The target was a putative bacterial pterin-4-alpha-carbinolamine dehydratase.

Target sequence: MELSEKKCISCEGAGSALADEEVEAMLMQIPGWEVSGIRIERTFRLSNFVEAMKLANQIAEIAEQENHHPDLHISWGKVRVELSTHSVGGLSENDFIVAAKINKIWDREEHEQAI

Starting antibody Fv, numbered sequentially along each chain: VH: EVQLQQSGPELVQPGASVKISCKTSGYTFTDYSIHWVKQSHGKSLEWIGGIYPGLGITSYKQSFKDKATLTVDKSSSTAYMELNSLTSEDSAVYYCATQPGAYWGQGTLVTVSA VL: DILLTQSPAILSVSPGERVSFSCRASQSVDDLLHWFQQRINGSPRLLIEYVDELESGIPSRFSGSGSGTDFTLTINSVESEDIADYYCQQKYYFPRTFGSGTKLEIK

A model of the two together, with the target as the first chain:
């Protein structure tokens, strides 16, 4: 099952850390994301601030549906998305599921970065 | 400012191992990953792998999984790469770099004598 | 692995000339394409992130353009200090990869 087709689960049932091989396999399914500190992140570039806000709202809908929320850093023409799982002090499968769903929205809309 | 200082050049025999150090300063060690890059024959740059001290994980390019071992010492803010079973094909300059790749060490020349 | 092909392998120009470096990806890498400079006996130095965002301290004569599979680094007026090898890098697909490189020579 592809990550973008999965549903996030409560972290109570995922109490163990992901193995290195699991993280690597999940990263391959989410192009454009990289590990930074204890998070995964990706910066999306858009043509202006209104388009940045539109993407942020689409991400918010995914986050509410999955009950798993990223940190968003919004500026003119950019949305930086950071995902981690506080209850495990790092990364869980939920972080990768949400990242994959964000990628699916981005790829379906075929956004091109300005300039 | 951010600095990455690598250990000096190594001249080694085939079959030996070498451990290269990369001492960092100027930032919180666990905030960023350390990546290692091979440059052989003067022109090619090849990513070897990365170590993520905050998460305690490593990631390798498949071709380097049996060649390189990445470790860290958090107390000294130092990353290490060990290369085993050296052959002449391992002769290269090896760099450490931070994520996002804005800061690089000075490089460590490894020469495997025939 | 994503192949980045840089052409030409060597560029030889006079000071003050405009020069462009080509980087072609084997598949789209979105805008996660970066440029590095490496002077002789030096370490790689990040010049540009995300196709066209200059790193702090990089002279404004450097610029980047392109999207998807075709990318260009441009120096609008070459100076002698620009003698170096230039590499593109993609970080869209694992594993991250570098281009084959273009050597800039000044006549």
């Amino acid at each position: 099952m592809e990550l973008s087709e999965k549903k996030c689960i409560s972290c109570e049932g995922a109490g163990s850390a992901l193995a290195d091989e699991e993280v690597e396999a999940m990263l391959m399914q989410i192009p454009g994301w990289e590990v930074s500190g204890i998070r995964i992140e990706r910066t999306f570039r858009l043509s202006n601030f209104v388009e940045a806000m539109k993407l942020a709202n689409q991400i918010a809908e995914i986050a509410e549906q999955e009950n798993h929320h990223p940190d968003l850093h919004i500026s003119w023409g950019k949305v930086r998305v950071e995902l981690s799982t506080h209850s495990v002090g790092g990364l869980s499968e939920n972080d990768f599921i949400v990242a994959a769903k964000i990628n699916k929205i981005w790829d379906r809309e075929e956004h091109e970065q300005a300039i | 400012e951010v600095q990455l200082q690598q250990s000096g050049p190594e001249l080694v025999q085939p079959g030996a191992s070498v451990k290269i150090s990369c001492k960092t300063s100027g930032y919180t060690f666990t905030d960023y990953s350390i990546h290692w890059v091979k440059q052989s024959h003067g022109k090619s740059l090849e990513w070897i792998g990365g170590i993520y001290p905050g998460l305690g994980i490593t990631s390798y390019k498949q071709s380097f999984k049996d060649k390189a071992t990445l470790t860290v010492d958090k107390s000294s803010s130092t990353a290490y790469m060990e290369l085993n079973s050296l052959t002449s094909e391992d002769s290269a300059v090896y760099y450490c770099a931070t994520q996002p790749g804005a800061y690089w060490g000075q490089g460590t020349l490894v020469t495997v004598s025939a | 692995d994503i192949l980045l092909t840089q052409s030409p392998a060597i560029l030889s120009v006079s000071p003050g000339e405009r020069v462009s470096f080509s980087c072609r990806a084997s598949q789209s890498v979105d805008d996660l394409l970066h440029w590095f400079q490496q002077r002789i006996n030096g370490s790689p130095r990040l010049l540009i992130e995300y196709v066209d965002e200059l790193e702090s301290g990089i002279p404004s004569r450097f610029s980047g353009s392109g999207s998807g599979t075709d990318f260009t680094l441009t120096i609008n007026s070459v100076e002698s200090e620009d003698i170096a090898d230039y590499y593109c890098q993609q970080k869209y697909y694992f594993p991250r990869t570098f281009g084959s490189g273009t050597k800039l020579e000044i006549k």

All structures and binding changes described here were computed predictions, and none was measured.

## Variant 1: heavy-chain S59D and light-chain F94W

The first variant combined heavy-chain S59D in CDR-H2 with light-chain F94W in CDR-L3, and it ranked better than the starting design. Both positions faced the same target helix. Light-chain Phe94 had rested against the target's Met28, and the larger tryptophan reached Leu27 as well. Light-chain Arg96 also gained a hydrogen bond to the backbone of the target's Trp33.

Heavy-chain Ser59 had formed a hydrogen bond with the target's Glu24, whereas aspartate set a negative charge beside that acidic residue. The wider hydrophobic contact plausibly outweighed this repulsion, although neither substitution was tested alone. Both were carried forward in what became the current lead.

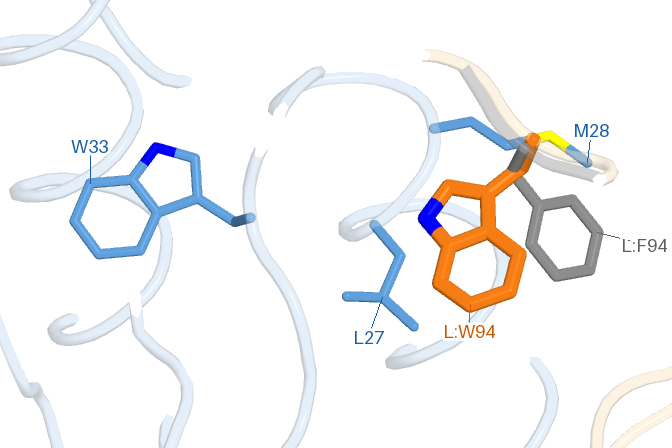
Light-chain F94W with the target's Leu27, Met28 and Trp33, showing the old side chain in gray, the new one in orange and target residues in blue. These views use one predicted model apiece and draw its polar contacts as dashes; only those that persist from model to model count as bonds in the text.

## Variant 2: heavy-chain D31Y and light-chain L32K

Heavy-chain D31Y in CDR-H1, together with light-chain L32K in CDR-L1, was predicted to bind far more weakly than the current lead. Heavy-chain Asp31 had made a backbone-to-backbone hydrogen bond with the target's Gly37, and light-chain Leu32 had lain against the target's Gly32.

The variant could not be placed reliably on the target, so its contacts offered no explanation. Tyrosine may have been too bulky, or lysine may have brought an unwelcome positive charge toward the target's Arg42. Both substitutions were dropped.

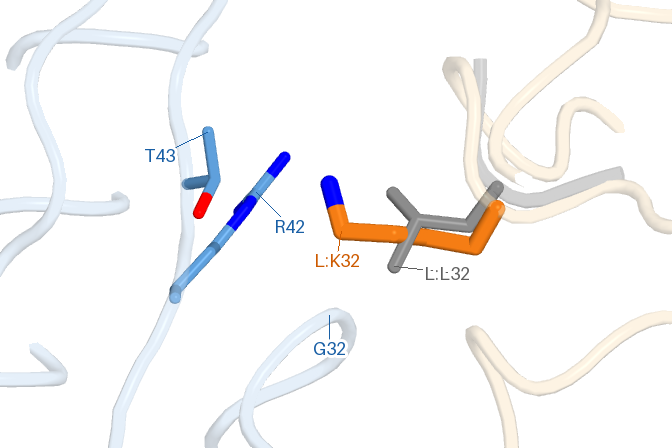
Light-chain L32K, with the variant overlaid on the earlier design's pose, beside the target's Gly32, Arg42 and Thr43.

## Variant 3: heavy-chain L55G

With heavy-chain L55G in CDR-H2, predicted affinity was lower. Leu55 had nestled against the target's loop residues Ile38, Gly90 and Leu91, and glycine, which has no side chain, kept no lasting contact there.

Heavy-chain Tyr52 picked up a contact with the target's Gly37, but other interactions disappeared, including the close fit of heavy-chain Gln99 against the target's Glu34. Leucine had probably anchored the loop by covering a hydrophobic patch, and it was retained.

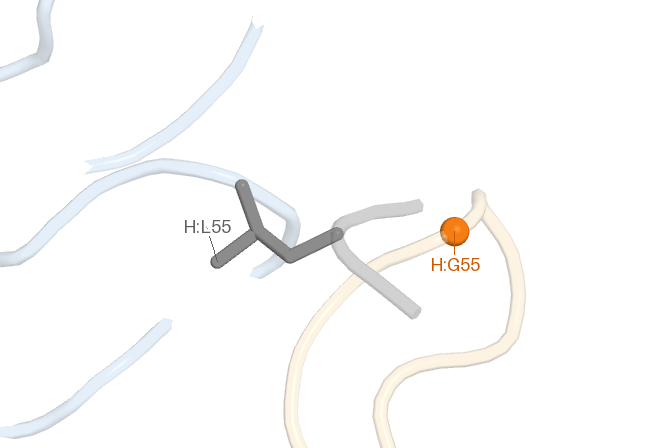
Heavy-chain L55G, with the old binder overlaid on the new pose and no target residue near enough to be drawn.

## Variant 4: light-chain D31V

Light-chain D31V in CDR-L1 underperformed the current lead in silico. Asp31 had formed a salt bridge with Arg45 on a target strand. Valine still touched that arginine but could not pair with its charge.

Nearby, light-chain Tyr50 lost its close fit against Arg45, and light-chain Asp30 lost its hydrogen bond to the target's Trp106. Nonpolar contact appeared to be a poor replacement for an ion pair at this basic patch, so Asp31 stayed.

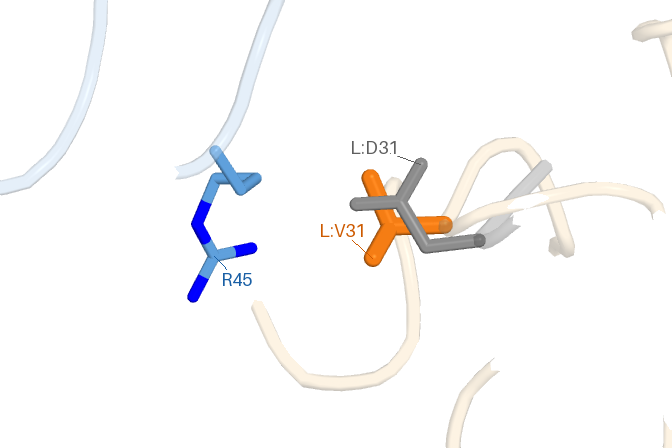
Light-chain D31V beside the target's Arg45.

## Variant 5: light-chain D30F

The neighboring substitution, light-chain D30F, ranked worse than the current lead. Asp30 had made a salt bridge with the target's Arg42 and a hydrogen bond with its Trp106. Phenylalanine could form neither and lay against the target's Glu110 instead.

The cost may have come from the lost polar interactions, from placing a bulky hydrophobic ring among charged residues, or from both. The substitution was not kept.

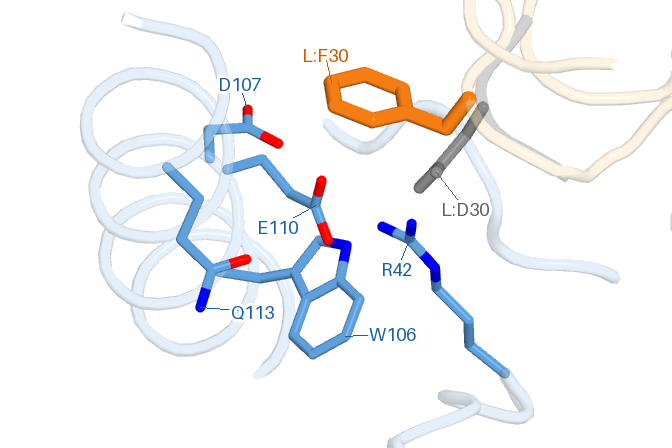
Light-chain D30F among the target's Arg42, Trp106, Asp107, Glu110 and Gln113.

## Variant 6: heavy-chain I57Y

Heavy-chain I57Y in CDR-H2 was predicted to bind more weakly. Ile57 had sat against Asp20 and Val23 on the target helix. Tyrosine kept those neighbors and extended to Glu24 and Leu27.

The contacts alone did not explain the decline. Perhaps the ring fitted the helix less comfortably than a compact, branched side chain did. Touching more of the target did not guarantee a better prediction, and isoleucine remained.

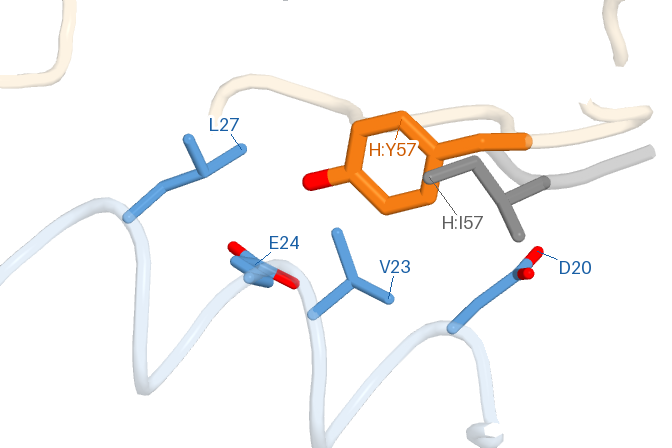
Heavy-chain I57Y with the target's Asp20, Val23, Glu24 and Leu27.

## Variant 7: heavy-chain G54P and light-chain Y93R

Predicted affinity was lower when heavy-chain G54P in CDR-H2 was paired with light-chain Y93R in CDR-L3. Heavy-chain Gly54 had only grazed the target's Ile38, while proline pressed against both Gly37 and Ile38. At light-chain position 93, arginine kept tyrosine's contact with the target's Pro31.

The visible losses lay around these sites. Heavy-chain Asp31 gave up its backbone hydrogen bond to the target's Gly37, heavy-chain Leu55 lost touch with Gly90, and light-chain Tyr92 no longer lay closely against Gly32. Proline may have constrained its loop, or arginine may have covered Pro31 less well than an aromatic ring. The effects could not be separated, and neither substitution was kept.

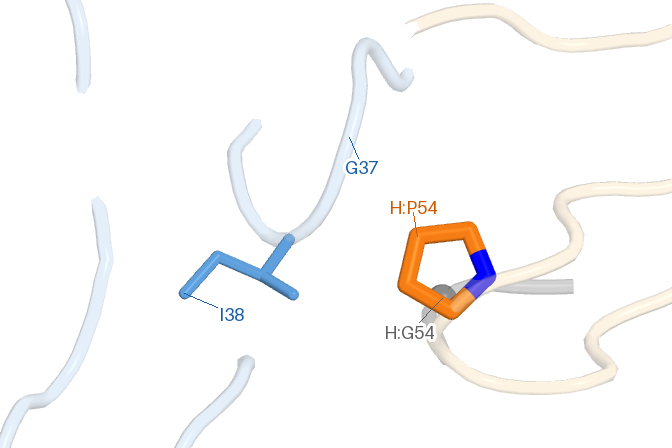
Heavy-chain G54P next to the target's Gly37 and Ile38.

## Variant 8: heavy-chain D59L

Heavy-chain D59L outperformed the current lead in silico. Asp59 had held its negative charge close to the target's Glu24. Leucine removed that charge and rested against both Asp20 and Glu24, whose side chains have nonpolar carbons as well as charged tips.

The gain came despite lost hydrogen bonds, including those from heavy-chain Asp31 to the target's Gly37 and from light-chain Arg96 to the target's Trp33. Relief of repulsion, with a side chain sized to fit the helix, was the likeliest reason. This variant became the current lead, carrying heavy-chain Leu59 and light-chain Trp94.

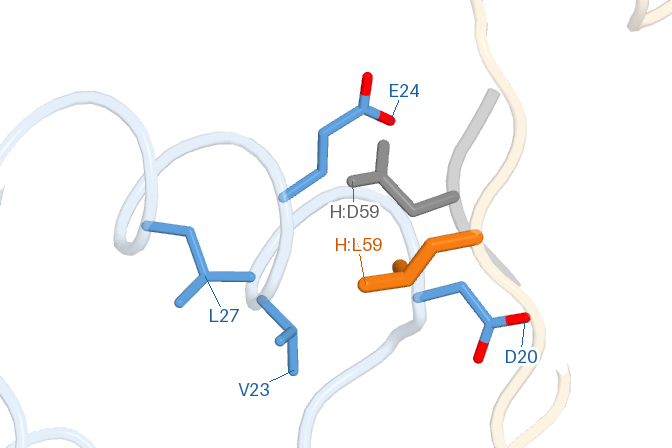
Heavy-chain D59L with the target's Asp20, Val23, Glu24 and Leu27.

## Variant 9: light-chain Y50L

Light-chain Y50L in CDR-L2 ranked about level with the current lead. Like tyrosine, leucine lay against the target's Arg45 and hydrogen-bonded to it through the binder's backbone. The bond from light-chain Arg96 to the target's Trp33 also returned.

A backbone hydrogen bond needs no particular side chain, and the aromatic ring seemed dispensable here. With no gain from the substitution, Tyr50 stayed.

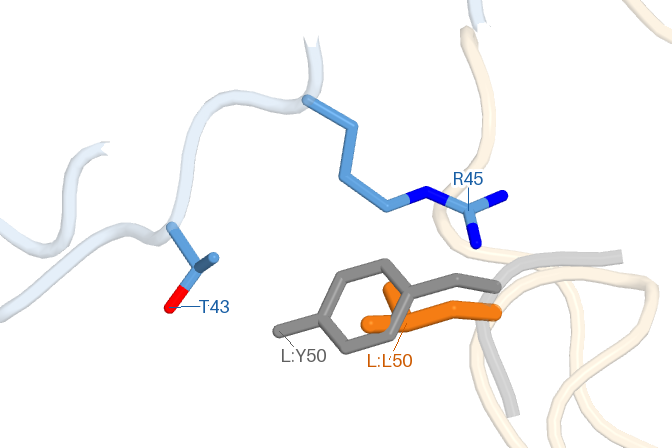
Light-chain Y50L beside the target's Thr43 and Arg45.

## Variant 10: heavy-chain P100H

Heavy-chain P100H in CDR-H3 left predicted affinity essentially unchanged. Pro100 had made no consistent contact with the target, and histidine merely brushed the target's Glu34, Ser36 and Glu41. Heavy-chain Leu59 added a contact with the target's Val23.

Such glancing contacts probably buried too little surface to matter, and proline was retained.

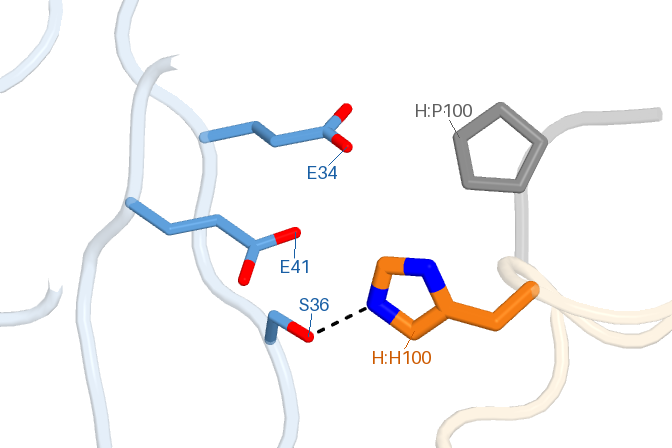
Heavy-chain P100H, with the old binder overlaid on the new pose, near the target's Glu34, Ser36 and Glu41.

## Variant 11: heavy-chain L59H and light-chain D30A

Heavy-chain L59H combined with light-chain D30A performed much like the current lead in silico. Histidine kept leucine's contact with the target's Glu24 but not with Asp20. Alanine gave up the salt bridge to the target's Arg42 and the hydrogen bond to Trp106. Meanwhile, hydrogen bonds returned from heavy-chain Asp31 and Thr58 and light-chain Arg96 to the target's Gly37, Asp20 and Trp33, respectively.

These gains may have offset the losses. Alternatively, light-chain Asp30 mattered less than its contacts suggested, and D30F had suffered mainly from its bulk. The paired substitutions left this unresolved, and neither was carried forward.

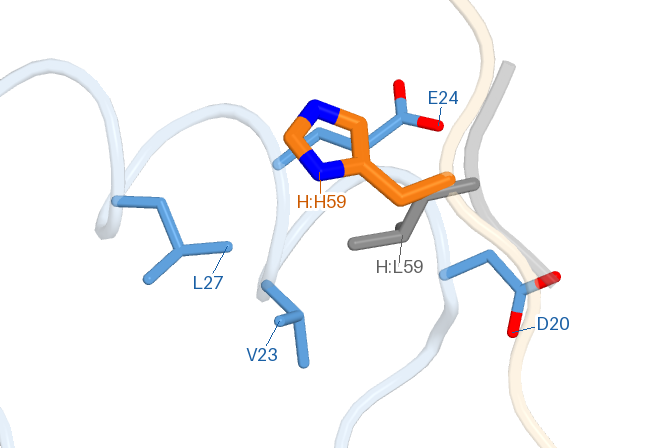
Heavy-chain L59H with the target's Asp20, Val23, Glu24 and Leu27.

## Variant 12: heavy-chain L59W

Heavy-chain L59W ranked far worse than the current lead. Where leucine had touched the target's Asp20 and Glu24, tryptophan lay against Glu24 and Leu27. Heavy-chain Thr58 and Tyr60 gained hydrogen bonds to Asp20 and Glu24, respectively.

Nothing in these contacts accounted for so large a drop. Since smaller residues had been tolerated here, crowding was a reasonable guess, especially as light-chain Trp94 already occupied space beside the target's Leu27. Leu59 was kept.

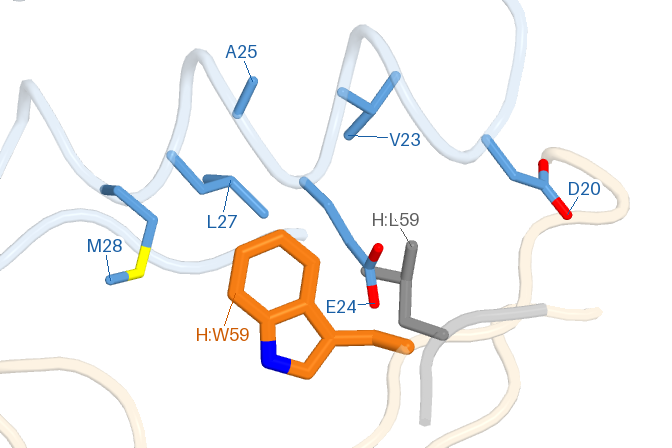
Heavy-chain L59W with the target's Asp20, Val23, Glu24, Ala25, Leu27 and Met28.

## Variant 13: heavy-chain Y52F and light-chain L32V

The pairing of heavy-chain Y52F in CDR-H2 with light-chain L32V was predicted to bind about as tightly as the current lead. Phenylalanine preserved tyrosine's contact with the target's Val35, suggesting that the hydroxyl contributed little. The shorter valine lost leucine's contact with the target's Gly32.

That loss had no evident cost in this combination. The failure of the earlier variant containing L32K was therefore unlikely to reflect the missing Gly32 contact alone. The current lead was unchanged.

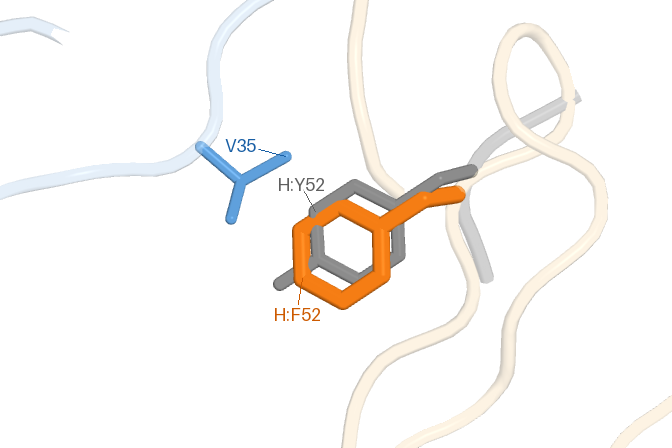
Heavy-chain Y52F beside the target's Val35.

## Variant 14: light-chain Y92L

Light-chain Y92L in CDR-L3 underperformed in silico. Tyr92 had covered the target's Pro31 and Gly32 and made a backbone-to-backbone hydrogen bond with Gly32. Leucine kept that bond and the Pro31 contact but no longer fitted closely against Gly32. Light-chain Asp30 lost its hydrogen bond to the target's Trp106, while light-chain Arg96 regained its bond to Trp33.

A flat ring probably suited this loop, because glycine leaves the backbone exposed to close approach. In contrast to light-chain position 50, leucine could not stand in for tyrosine, and Tyr92 stayed.

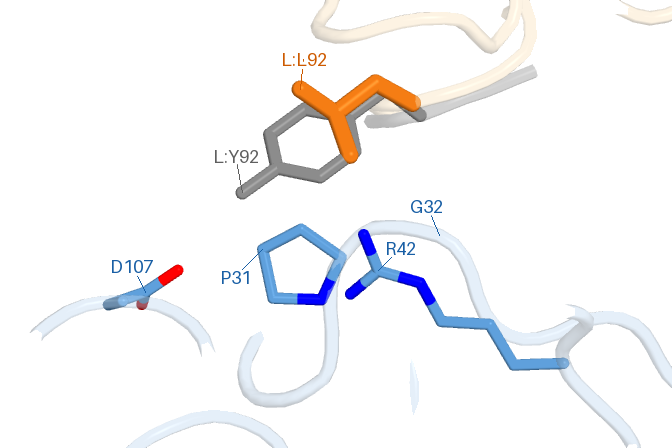
Light-chain Y92L with the target's Pro31, Gly32, Arg42 and Asp107.

## Variant 15: heavy-chain L55I

Predicted affinity held steady with heavy-chain L55I. Isoleucine kept leucine's contacts with the target's Ile38 and Leu91 and exchanged Gly90 for Val35. Hydrogen bonds from heavy-chain Asp31 to the target's Gly37 and from light-chain Arg96 to Trp33 reappeared.

Taken with the glycine variant, this suggested that the site needed hydrophobic bulk but was flexible about branching. The substitution was not adopted.

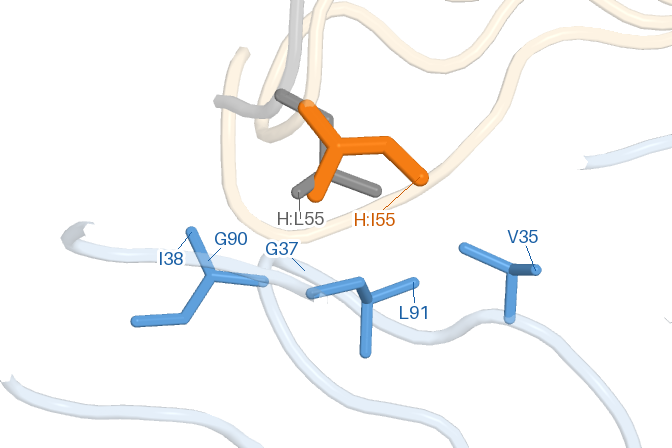
Heavy-chain L55I among the target's Val35, Gly37, Ile38, Gly90 and Leu91.

## The final design

The best design overall was variant 8, which differed from the start by heavy-chain S59L and light-chain F94W. It ranked far better than the starting antibody, and its interface was predicted with confidence.

Final sequence: VH: EVQLQQSGPELVQPGASVKISCKTSGYTFTDYSIHWVKQSHGKSLEWIGGIYPGLGITLYKQSFKDKATLTVDKSSSTAYMELNSLTSEDSAVYYCATQPGAYWGQGTLVTVSA VL: DILLTQSPAILSVSPGERVSFSCRASQSVDDLLHWFQQRINGSPRLLIEYVDELESGIPSRFSGSGSGTDFTLTINSVESEDIADYYCQQKYYWPRTFGSGTKLEIK

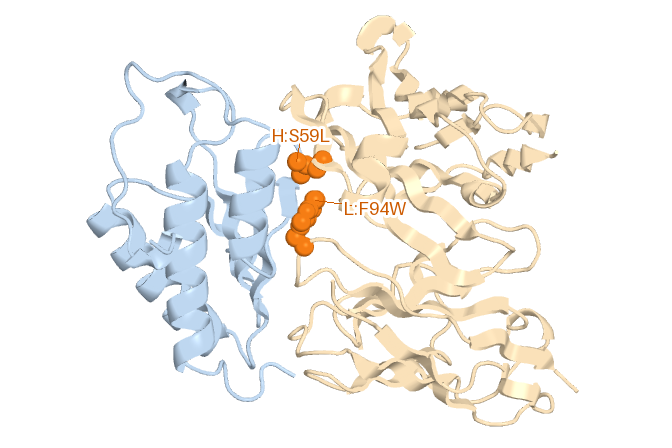
The whole final complex, with the target in pale blue, the binder in pale orange and side chains that differ from the start as orange spheres.

## What this target wanted from a binder

Along the target helix from Asp20 to Met28, the predictions favored hydrophobic side chains of the right size: isoleucine at heavy-chain 57 and leucine at heavy-chain 59, with heavy-chain Lys65 supplying a salt bridge to Glu24. Tryptophan at light-chain 94 covered Leu27 and Met28, although its benefit was never isolated.

At the target's Ile38 and Leu91, they favored leucine or isoleucine at heavy-chain 55, with an aromatic ring at heavy-chain 52 against Val35. The target's Pro31 and Gly32 loop was better served by tyrosine than by leucine at light-chain 92. Opposite the target's Arg42, Arg45 and Lys78, the predictions favored acidic light-chain residues, most clearly Asp31. Asp30, Asp52 and Glu53 also formed salt bridges, but the need for Asp30 was uncertain and the other two were untested.

The predictions argued against a negative charge at heavy-chain 59, large aromatics at heavy-chain 57 and 59 or light-chain 30, glycine at heavy-chain 55, and loss of the charge at light-chain 31. Overall, they favored matched charge and a comfortable fit over simply adding contacts.